# Shaping an antibody to the surface of desulfoferrodoxin

How can an antibody grip a surface that mixes oily side chains, exposed backbone and charged loops? This site on desulfoferrodoxin, from Bacteria candidate phyla, combines the protein's N-terminal tail with nearby strands and loops. All structures and binding effects described here come from computation, not experiment.

Target sequence: MAPLIKKAIDKNNLTDSERKHIPFITRIETEVTVFCGDGITHPMEDDHWIIFIELFKNGESVEKITLKKTDEPKAVFTLADISDTDTITAHAFCNLHGIWESL

Starting antibody Fv: VH: EVQLVQSGAEVKKPGESLRISCKGSGYTFTEYYIEWVRQMPGKGLEWMGDIDPDNSETNYSPSFQGHVTISADKSISTAYLQWSSLKASDTAMYYCARPYGETLPYFAYWGQGTLVTVSS VL: DIVMTQTPLSLPVTPGEPASISCKSSQSFSGSFGLGNWLTWYLQKPGQSPQLLIYWREVRLSGVPDRFSGSGSGTDFTLKISRVEAEDVGVYYCQNFHKNTLTFGQGTKLEIK

Here is the predicted structure of the unmutated complex.
């Protein structure tokens, strides 16, 4: 079996698959929005969708949001105690293409 | 439509070699692993191992490591399971399977099975 | 190695009754992740190849009737059939994935009384 967590091979030259699957993080104050993906929206279909998006602060899981097939491939998190020095990462799980980590 | 078609039943004697095949169609063969599963007569399912057909990298269950060889020929969309010297205990039904998603550990597509009978 | 233990091994059911099949792992999965729980259920009908029912502990494959449901956590997992039909006869297998190894349970034979 291949490794369970996928990452961009070259952050400067993302493939279309990487652009759809990699969770992209936008932060405004205490609100963290994670979306799959970057210029290309990941499908949310009966047999192909993002099952969950999970947010990590400094390598520790903060919250996991499970998505329905009818949702956008998006999760919004509220983090009251976040500083500019915290490392925020996310995982997104595609039922067909595995688990992907943010840039 | 995704299909996995396996080679026909085999009747062999102990000590003989054998290679059985699994041909994939209806999808891009190199994008998905091929899994091999044994079912001994009247028994449950046992995972034997798998192969990435794009680069021929294999993983074997510890129970089958060194006992079988898994290979693939991506030019004809075919995976193989091979014994150099069969034993009576190799008598079983052998399935190939493909994940629902690329390399994910849930198998949505299965071949029809190949019955291998090894007897003296 | 992970051992997956199914109970019961034989399950006679009257049509229209519910059925419940337990699958227990020898090791807990709760400490392994956020990354997920790969617990999977298959049905092998008589004379047929196995067919996928449920993956990721609780996700039904498209086309699988909603009378099938999966649940569980830690070491204990359950497949439920809310109303058994004659077409549900066969052997049910749970399957887990851990450290690049797949392990099946020994199977539960569901039969009509």
């Amino acid at each position: 079996m291949a490794p369970l967590i996928k990452k961009a091979i070259d952050k400067n030259n993302l493939t279309d698959s990487e652009r759809k699957h990699i969770p992209f993080i936008t932060r405004i104050e205490t609100e963290v929005t994670v979306f799959c993906g970057d210029g290309i929206t990941h499908p949310m279909e009966d047999d192909h969708w993002i099952i969950f998006i999970e947010l990590f602060k400094n390598g520790e899981s903060v919250e996991k949001i499970t998505l329905k097939k009818t949702d956008e491939p998006k999760a919004v998190f509220t983090l009251a105690d976040i500083s500019d020095t915290d490392t925020i990462t996310a995982h997104a799980f595609c039922n067909l293409h595995g688990i992907w980590e943010s840039l | 439509e995704v299909q996995l078609v396996q080679s026909g039943a085999e009747v062999k004697k102990p000590g003989e070699s054998l290679r059985i095949s699994c041909k994939g169609s209806g999808y891009t063969f190199t994008e998905y692993y091929i899994e091999w599963v044994r079912q001994m007569p009247g028994k449950g399912l046992e995972w034997m191992g798998d192969i990435d057909p794009d680069n021929s990298e294999t993983n074997y269950s510890p129970s089958f490591q060194g006992h079988v060889t898994i290979s693939a020929d991506k030019s004809i969309s075919t995976a193989y399971l091979q014994w150099s010297s069969l034993k009576a205990s190799d008598t079983a039904m052998y399935y190939c399977a493909r994940p629902y998603g690329e390399t994910l550990p849930y198998f949505a597509y299965w071949g029809q099975g190949t019955l291998v009978t090894v007897s003296s | 190695d992970i051992v997956m233990t199914q109970t019961p091994l034989s399950l006679p059911v009257t049509p229209g009754e519910p059925a419940s099949i337990s699958c227990k792992s020898s090791q807990s999965f709760s400490g392994s992740f956020g990354l997920g729980n790969w617990l999977t259920w298959y049905l092998q009908k008589p004379g047929q190849s196995p067919q996928l029912l449920i993956y990721w502990r609780e996700v039904r494959l498209s086309g699988v009737p909603d009378r099938f449901s999966g649940s569980g956590s830690g070491t204990d997992f359950t497949l439920k059939i809310s109303r058994v039909e004659a077409e549900d006869v066969g052997v049910y297998y749970c399957q887990n994935f851990h450290k690049n190894t797949l392990t099946f349970g020994q199977g539960t034979k569901l039969e009509i009384k």

Binder residues are marked HC (heavy chain) or LC (light chain), numbered sequentially along each chain; unmarked residues belong to the target. Each mutant is built from and compared with the template, the best design so far.

## HC Thr103Asn, LC Asn100Phe

Q: HC Thr103 grazes Met1 and Ala2, and LC Asn100 grazes Met1. What do asparagine and phenylalanine do in their places?

A: The mutant outperforms the start in silico and becomes the template. HC Asn103 hydrogen-bonds to the Ala2 backbone, and both new residues pack against Ala2. Either swap, or both, may secure the tail.

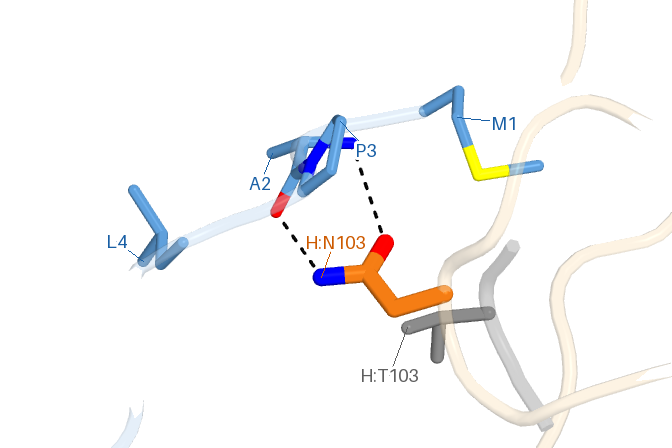
HC Thr103Asn near Met1 to Leu4, with the old side chain gray, the new one orange and target residues blue. In every panel, a dashed line is a polar contact in that particular model; only those that persist from model to model count as bonds in the text.

## HC Asn103Gln, LC Trp38Arg, LC Phe100Met

Q: HC Asn103 and LC Phe100 hold Ala2, while LC Trp38 rests on Phe93. How does this trio of swaps fare?

A: It scores far below the template. No reliable binding pose emerges, so the cause is uncertain, though arginine's charge may suit hydrophobic Phe93 poorly.

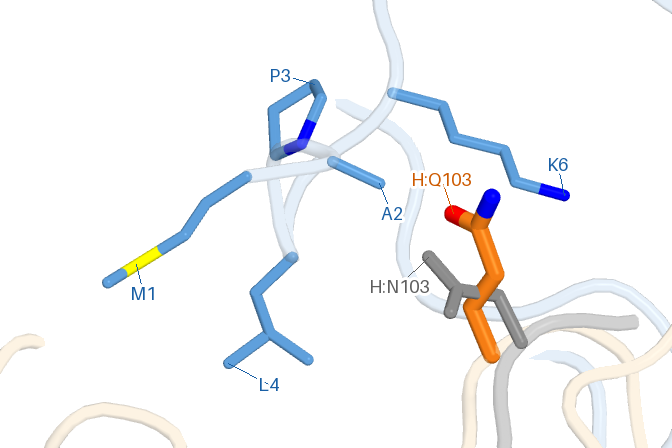
HC Asn103Gln near Met1 to Leu4 and Lys6.

## HC Asp50Ser, LC Ser32Glu, LC Phe97Gly

Q: HC Asp50 bonds to the Met1 backbone, LC Phe97 packs against Met1 and Pro3, and LC Ser32 has no stable contact. What follows from swapping them?

A: The predicted effect is negative. None of the new residues holds the target, and LC Phe100 loses Ala2. The two smaller side chains probably leave the tail less supported.

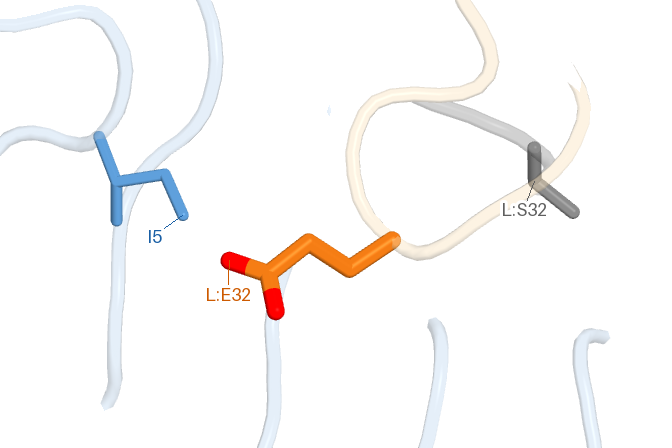
LC Ser32Glu near Ile5, with the old binder overlaid on the new pose.

## HC Tyr106Phe, LC Leu35Ile, LC Phe97Asp

Q: HC Tyr106 bonds to the Asn95 backbone, LC Leu35 brushes Pro3, and LC Phe97 covers Met1 and Pro3. What is expected of these swaps?

A: They are expected to hurt. HC Phe106, lacking the hydroxyl, trades its hydrogen bond for packing on Phe93. LC Ile35 reaches Ile5, but LC Asp97 loses the tail. The new packing apparently cannot cover the losses.

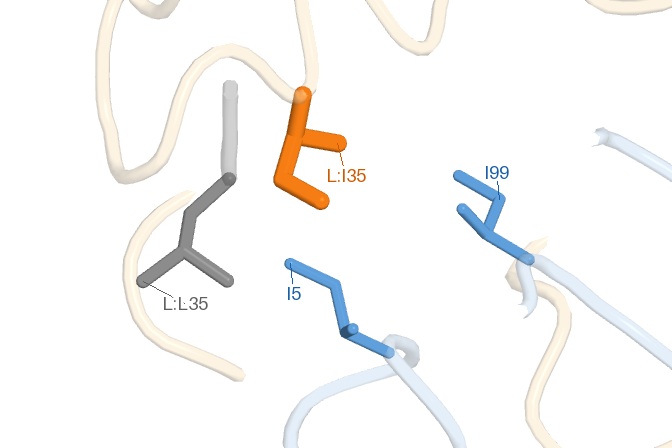
LC Leu35Ile near Ile5 and Ile99, with the old binder overlaid on the new pose.

## HC Glu31Lys, LC Phe33Tyr, LC Trp38Phe

Q: LC Phe33 touches Ile5 and LC Trp38 touches Phe93, while HC Glu31 has no lasting partner. How does this mutant compare?

A: It underperforms in silico. LC Tyr33 bonds to His91 and packs broadly, including on Phe52 and Ile99. However, LC Phe38 shifts to Leu4, and HC Asp50 and HC Pro99 release Met1, which may outweigh those gains.

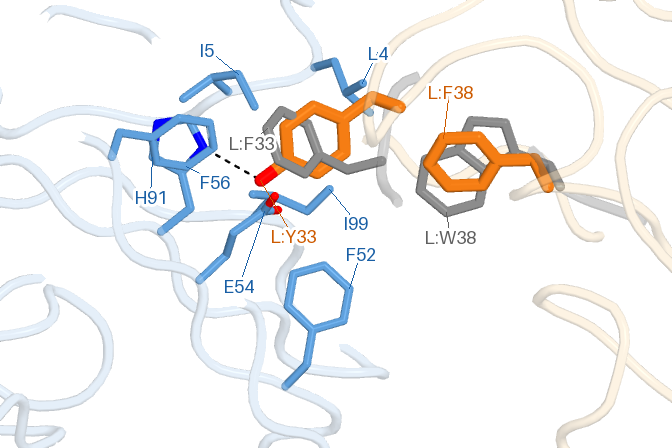
LC Phe33Tyr and LC Trp38Phe among target residues including Leu4, Ile5, Phe52, His91 and Ile99.

## LC Phe29Leu, LC Arg60Leu, LC Phe97Trp

Q: Of these three residues, only LC Phe97 keeps hold of the target, at Met1 and Pro3. What do two leucines and a tryptophan bring?

A: They are predicted to boost binding, and all three enter the template. LC Trp97 packs against Ala2 and Pro3 and bonds to the Met1 backbone, plausibly through its ring NH. Neither leucine makes stable contact, so tryptophan is the likeliest contributor, though it is not tested alone. HC Glu102 loses its salt bridge to Lys6.

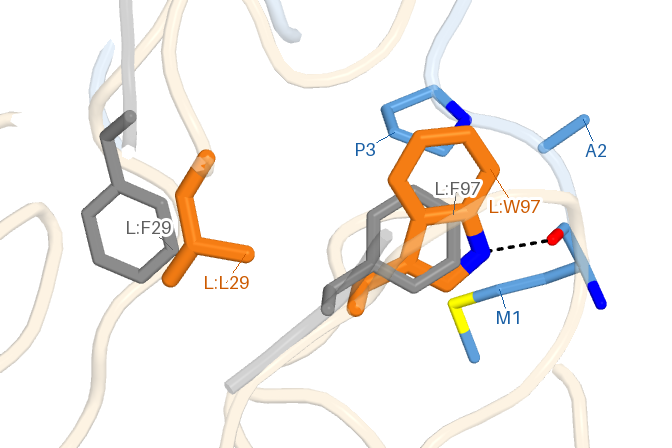
LC Phe97Trp and LC Phe29Leu, with target Met1, Ala2 and Pro3.

## HC Tyr33Ile, HC Asn103Phe

Q: HC Tyr33 lies against Met1, and HC Asn103 bonds to the Ala2 backbone. What if both become purely hydrophobic?

A: The predicted effect is strongly negative. HC Ile33 still touches Met1, but HC Phe103 only skims Ala2 and Leu4. Losing the backbone bond is a likely cost, and the Lys6 salt bridge returns without rescuing the mutant.

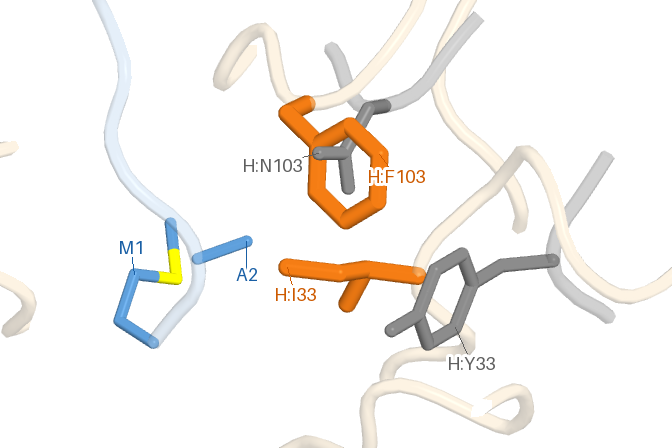
HC Asn103Phe and HC Tyr33Ile beside Met1 and Ala2.

## HC Tyr106Pro, LC Tyr55Met, LC Ser62Asp

Q: Both tyrosines hydrogen-bond to Asn95, and LC Ser62 sits against Asp46 and Asp47. What happens when all three change?

A: The mutant falls far below the template in silico, with no dependable pose. Removing both hydroxyls and bringing a carboxylate toward two aspartates could each contribute.

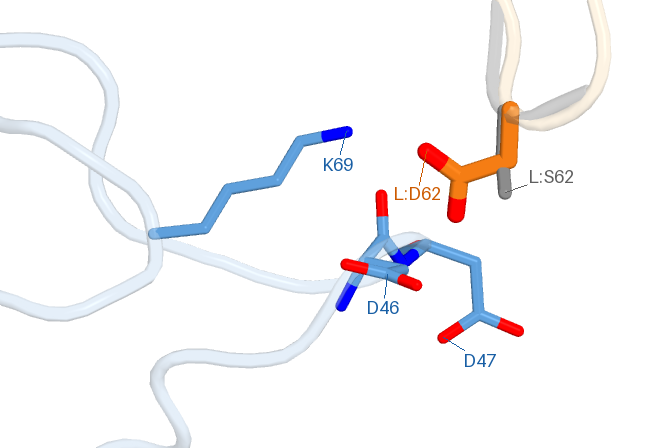
LC Ser62Asp near Asp46, Asp47 and Lys69, with the mutant overlaid on the earlier pose.

## HC Glu102Tyr, LC Phe33Ala, LC Phe100Gly

Q: HC Glu102 pairs backbone to backbone with Leu96, LC Phe33 now touches Leu4, and LC Phe100 touches Ala2. What comes of adding one ring and removing two?

A: This is predicted to diminish binding sharply. HC Tyr102 keeps the backbone bond, but LC Ala33 makes only glancing contacts and LC Gly100 makes no stable ones, so lost packing may be responsible. HC Tyr100 also loses its bond to Asp47, and LC Arg57 lies near the similarly charged Lys64.

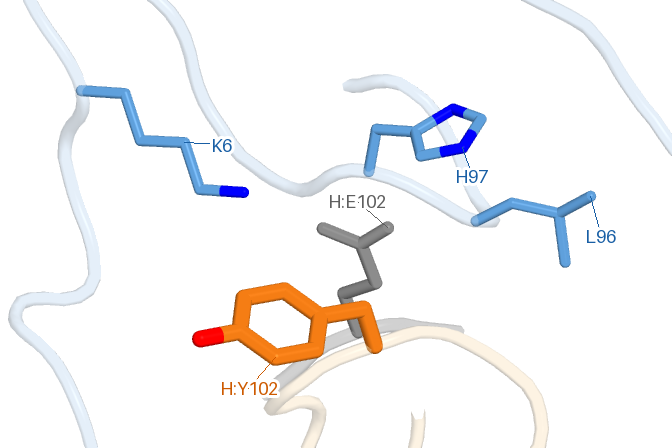
HC Glu102Tyr near Lys6, Leu96 and His97.

## HC Asn103Ser, HC Leu104Ile, LC Tyr55Trp

Q: HC Asn103 bonds to Ala2, HC Leu104 covers Leu96 and Gly98, and LC Tyr55 bonds to Asn95. How do chemically related replacements fare?

A: They score far below the template and yield no trustworthy pose. Reach and shape may matter here as much as chemical class, but no single swap can be blamed.

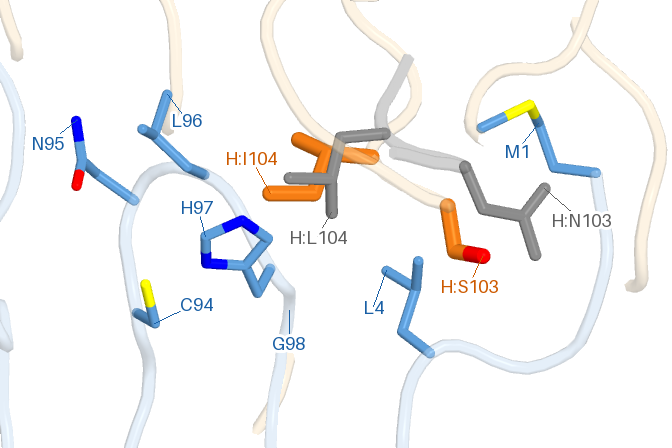
HC Leu104Ile and HC Asn103Ser near Met1, Leu4 and the stretch from Cys94 to Gly98.

## HC Tyr106Met, LC Phe33Leu, LC Trp56Ile

Q: HC Tyr106 bonds to Asn95, LC Phe33 touches Leu4, and LC Trp56 spans Phe52 and Phe93. What if all three lose their rings?

A: The swaps are expected to hurt badly. HC Met106 finds no stable partner, LC Leu33 moves to Ile5, and LC Ile56 retains only Phe93. HC Asn103 also loses its Ala2 bond, suggesting a disturbance that spreads across the interface.

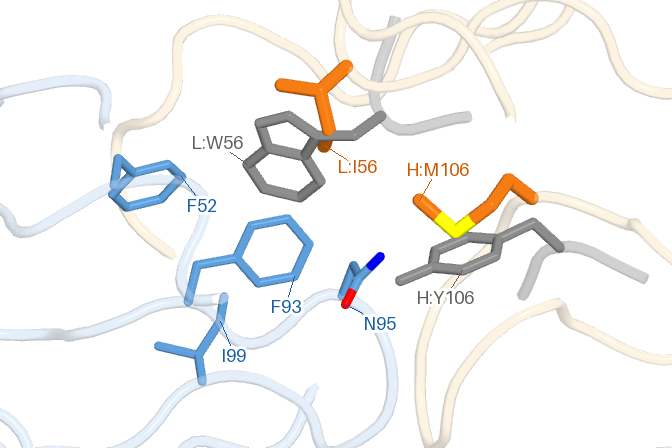
LC Trp56Ile and HC Tyr106Met near Phe52, Phe93, Asn95 and Ile99.

## HC Tyr33Arg, HC Tyr100Gly

Q: HC Tyr33 packs against Met1, while HC Tyr100 bonds to the Asp47 backbone and touches Leu96. What do arginine and glycine do here?

A: The mutant underperforms heavily in silico, and its pose is unresolved. Glycine cannot bridge two loops as tyrosine does, and arginine may be a poor neighbor for methionine.

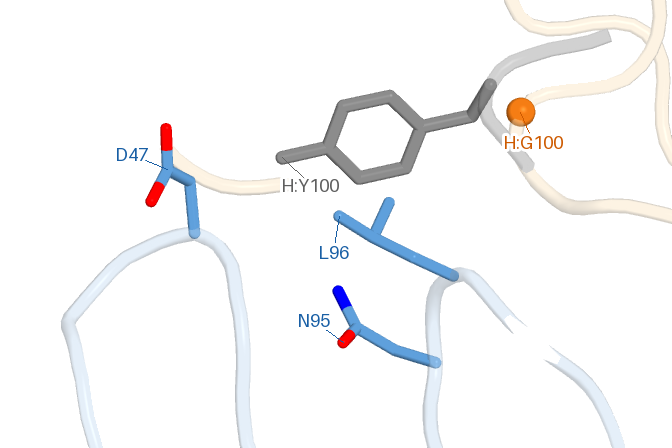
HC Tyr100Gly near Asp47, Asn95 and Leu96.

## LC Trp97Phe, LC Phe100Asn

Q: LC Trp97 bonds to Met1 and covers Ala2 and Pro3, while LC Phe100 touches Ala2. What does restoring the starting residues do?

A: The reversal scores below the template. LC Phe97 packs along the tail without the Met1 bond, and LC Asn100 bonds to the Ala2 backbone. This supports the tryptophan and phenylalanine as a pair, without separating their contributions.

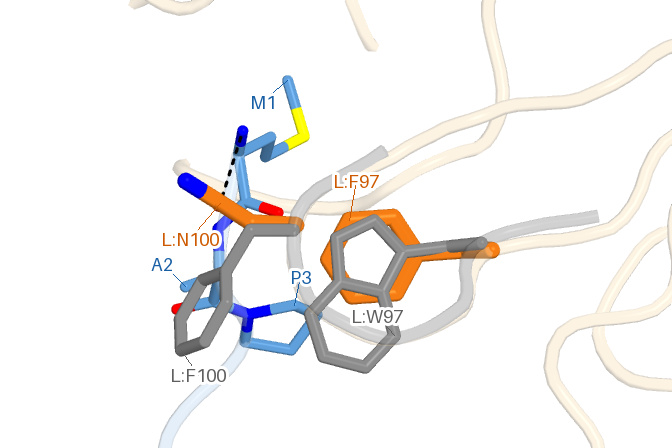
LC Trp97Phe and LC Phe100Asn beside Met1, Ala2 and Pro3.

## HC Asp50His, HC Gly101Ala, HC Pro105Leu

Q: HC Asp50 bonds to Met1, HC Gly101 brushes Leu96, and HC Pro105 meets Pro3. How do larger residues fare?

A: Their predicted effect is strongly negative, with no convincing pose. Glycine and proline have unusual backbone preferences, so replacing them may reshape the HC CDR3 loop; the Met1 bond is also at risk.

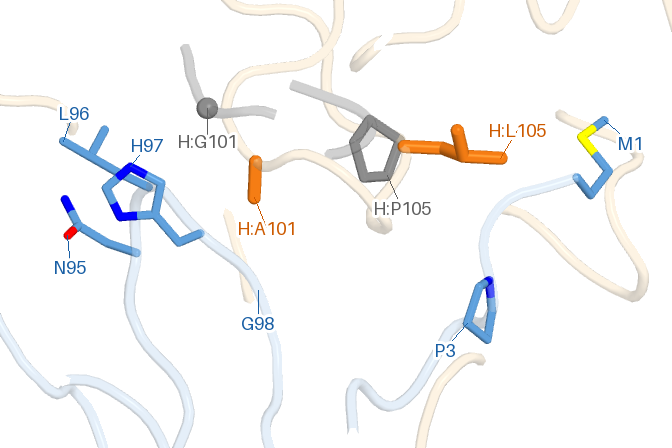
HC Gly101Ala and HC Pro105Leu near Met1, Pro3 and Asn95 to Gly98.

## HC Tyr100Asn, LC Phe100Tyr

Q: HC Tyr100 links Asp47 and Leu96, and LC Phe100 rests on Ala2. What results from swapping both?

A: The pair is predicted to diminish binding greatly. HC Asn100 merely brushes Asn95 and Leu96, probably too short to reach Asp47, and LC Tyr100 shifts to Met1. The bonds from HC Asn103 and LC Tyr55 disappear, and LC Arg57 again approaches Lys64.

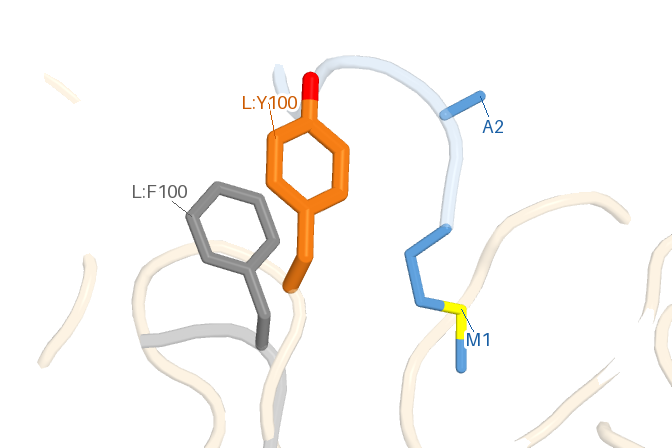
LC Phe100Tyr beside Met1 and Ala2.

## LC Phe33Leu, LC Trp56Tyr, LC Arg57Glu

Q: LC Phe33 touches Leu4, LC Trp56 spans Phe52 and Phe93, and LC Arg57 has no stable contact. How does this combination compare?

A: It is expected to help and becomes the template. LC Tyr56 keeps both aromatic partners, LC Leu33 grazes Ile5, HC Glu102 regains Lys6, and HC Phe107 meets Met1. LC Glu57 has no lasting partner, but it may relieve repulsion near Lys64. The credit remains shared.

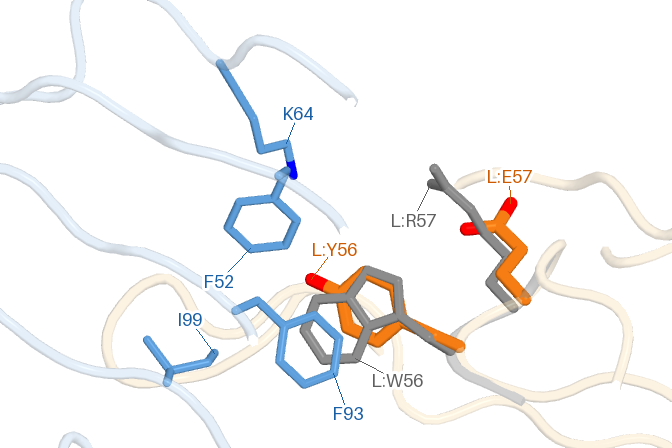
LC Trp56Tyr and LC Arg57Glu near Phe52, Lys64, Phe93 and Ile99.

## HC Asp52Tyr, HC Ala108Gly

Q: Neither HC Asp52 nor HC Ala108 holds the target. What does changing them do?

A: The mutant underperforms in silico. Neither new residue engages the target, yet HC Tyr100 loses its Asp47 bond and HC Phe107 leaves Met1. Direct contacts do not explain this; altered loop support might.

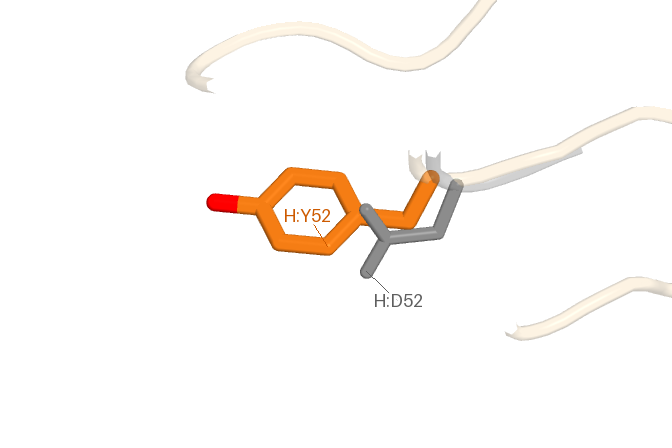
HC Asp52Tyr, with no target residue close enough to draw.

## HC Phe107Ile, LC Ser62Arg, LC Trp97Ile

Q: HC Phe107 and LC Trp97 hold Met1, while LC Ser62 bonds to Asp46 and touches Asp47. What do two isoleucines and an arginine offer?

A: Together they score below the template. LC Arg62 forms a salt bridge with Asp47, and LC Phe100 gains a backbone bond to Met1. But HC Ile107 loses contact and LC Ile97 keeps only Pro3, so reduced aromatic cover of the tail may dominate.

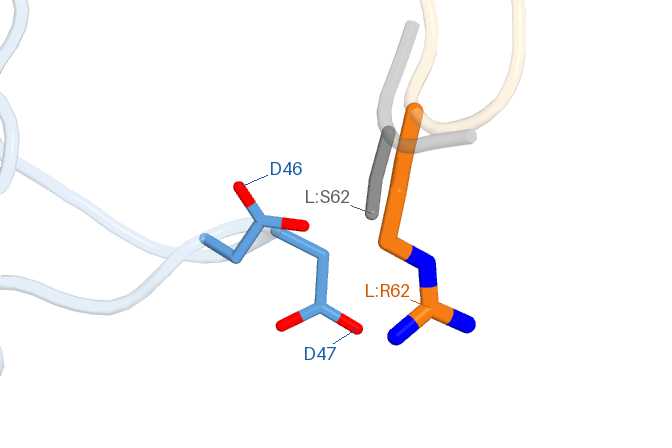
LC Ser62Arg beside Asp46 and Asp47.

## The resulting design and its site

The best design carries HC Thr103Asn and the LC swaps Phe29Leu, Phe33Leu, Trp56Tyr, Arg57Glu, Arg60Leu, Phe97Trp and Asn100Phe. It far outperforms the start in silico, though its modelled interface is only moderately certain.

Final sequence: VH: EVQLVQSGAEVKKPGESLRISCKGSGYTFTEYYIEWVRQMPGKGLEWMGDIDPDNSETNYSPSFQGHVTISADKSISTAYLQWSSLKASDTAMYYCARPYGENLPYFAYWGQGTLVTVSS VL: DIVMTQTPLSLPVTPGEPASISCKSSQSLSGSLGLGNWLTWYLQKPGQSPQLLIYYEEVLLSGVPDRFSGSGSGTDFTLKISRVEAEDVGVYYCQNWHKFTLTFGQGTKLEIK

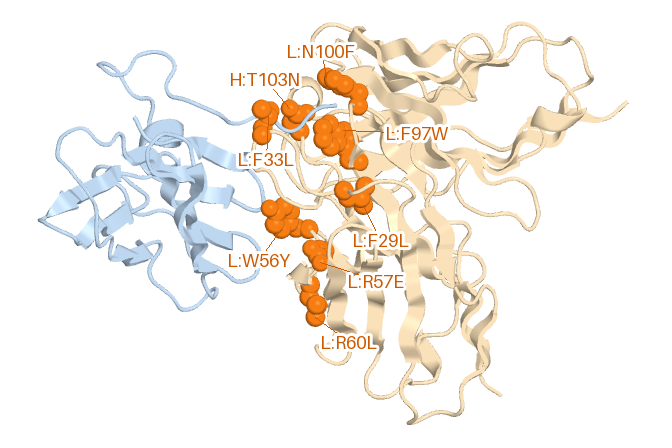
The final complex, with the target pale blue, the binder pale orange and side chains that differ from the start as orange spheres.

At the tail, Met1 to Pro3, the predictions favor aromatic packing combined with hydrogen bonds to the target's backbone. HC Tyr33, HC Phe107, LC Trp97 and LC Phe100 supply the rings, while HC Asp50, HC Asn103 and LC Trp97 supply the bonds.

Around Asn95 and Leu96, they favor tyrosines that can both reach and hydrogen-bond: HC Tyr100, HC Tyr106 and LC Tyr55, with HC Leu104 packing alongside. The Phe52 and Phe93 patch suits aromatics such as LC Trp38 and LC Tyr56. At the charged edges, HC Glu102 meets Lys6, LC Ser62 meets Asp46, and an acidic LC residue 57 may suit nearby Lys64.

The predictions argue against stripping rings from the tail contacts, removing those tyrosine hydroxyls, disturbing HC Gly101 and HC Pro105, or bringing like charges together. Because every mutant combines swaps, these preferences are inferences rather than isolated effects.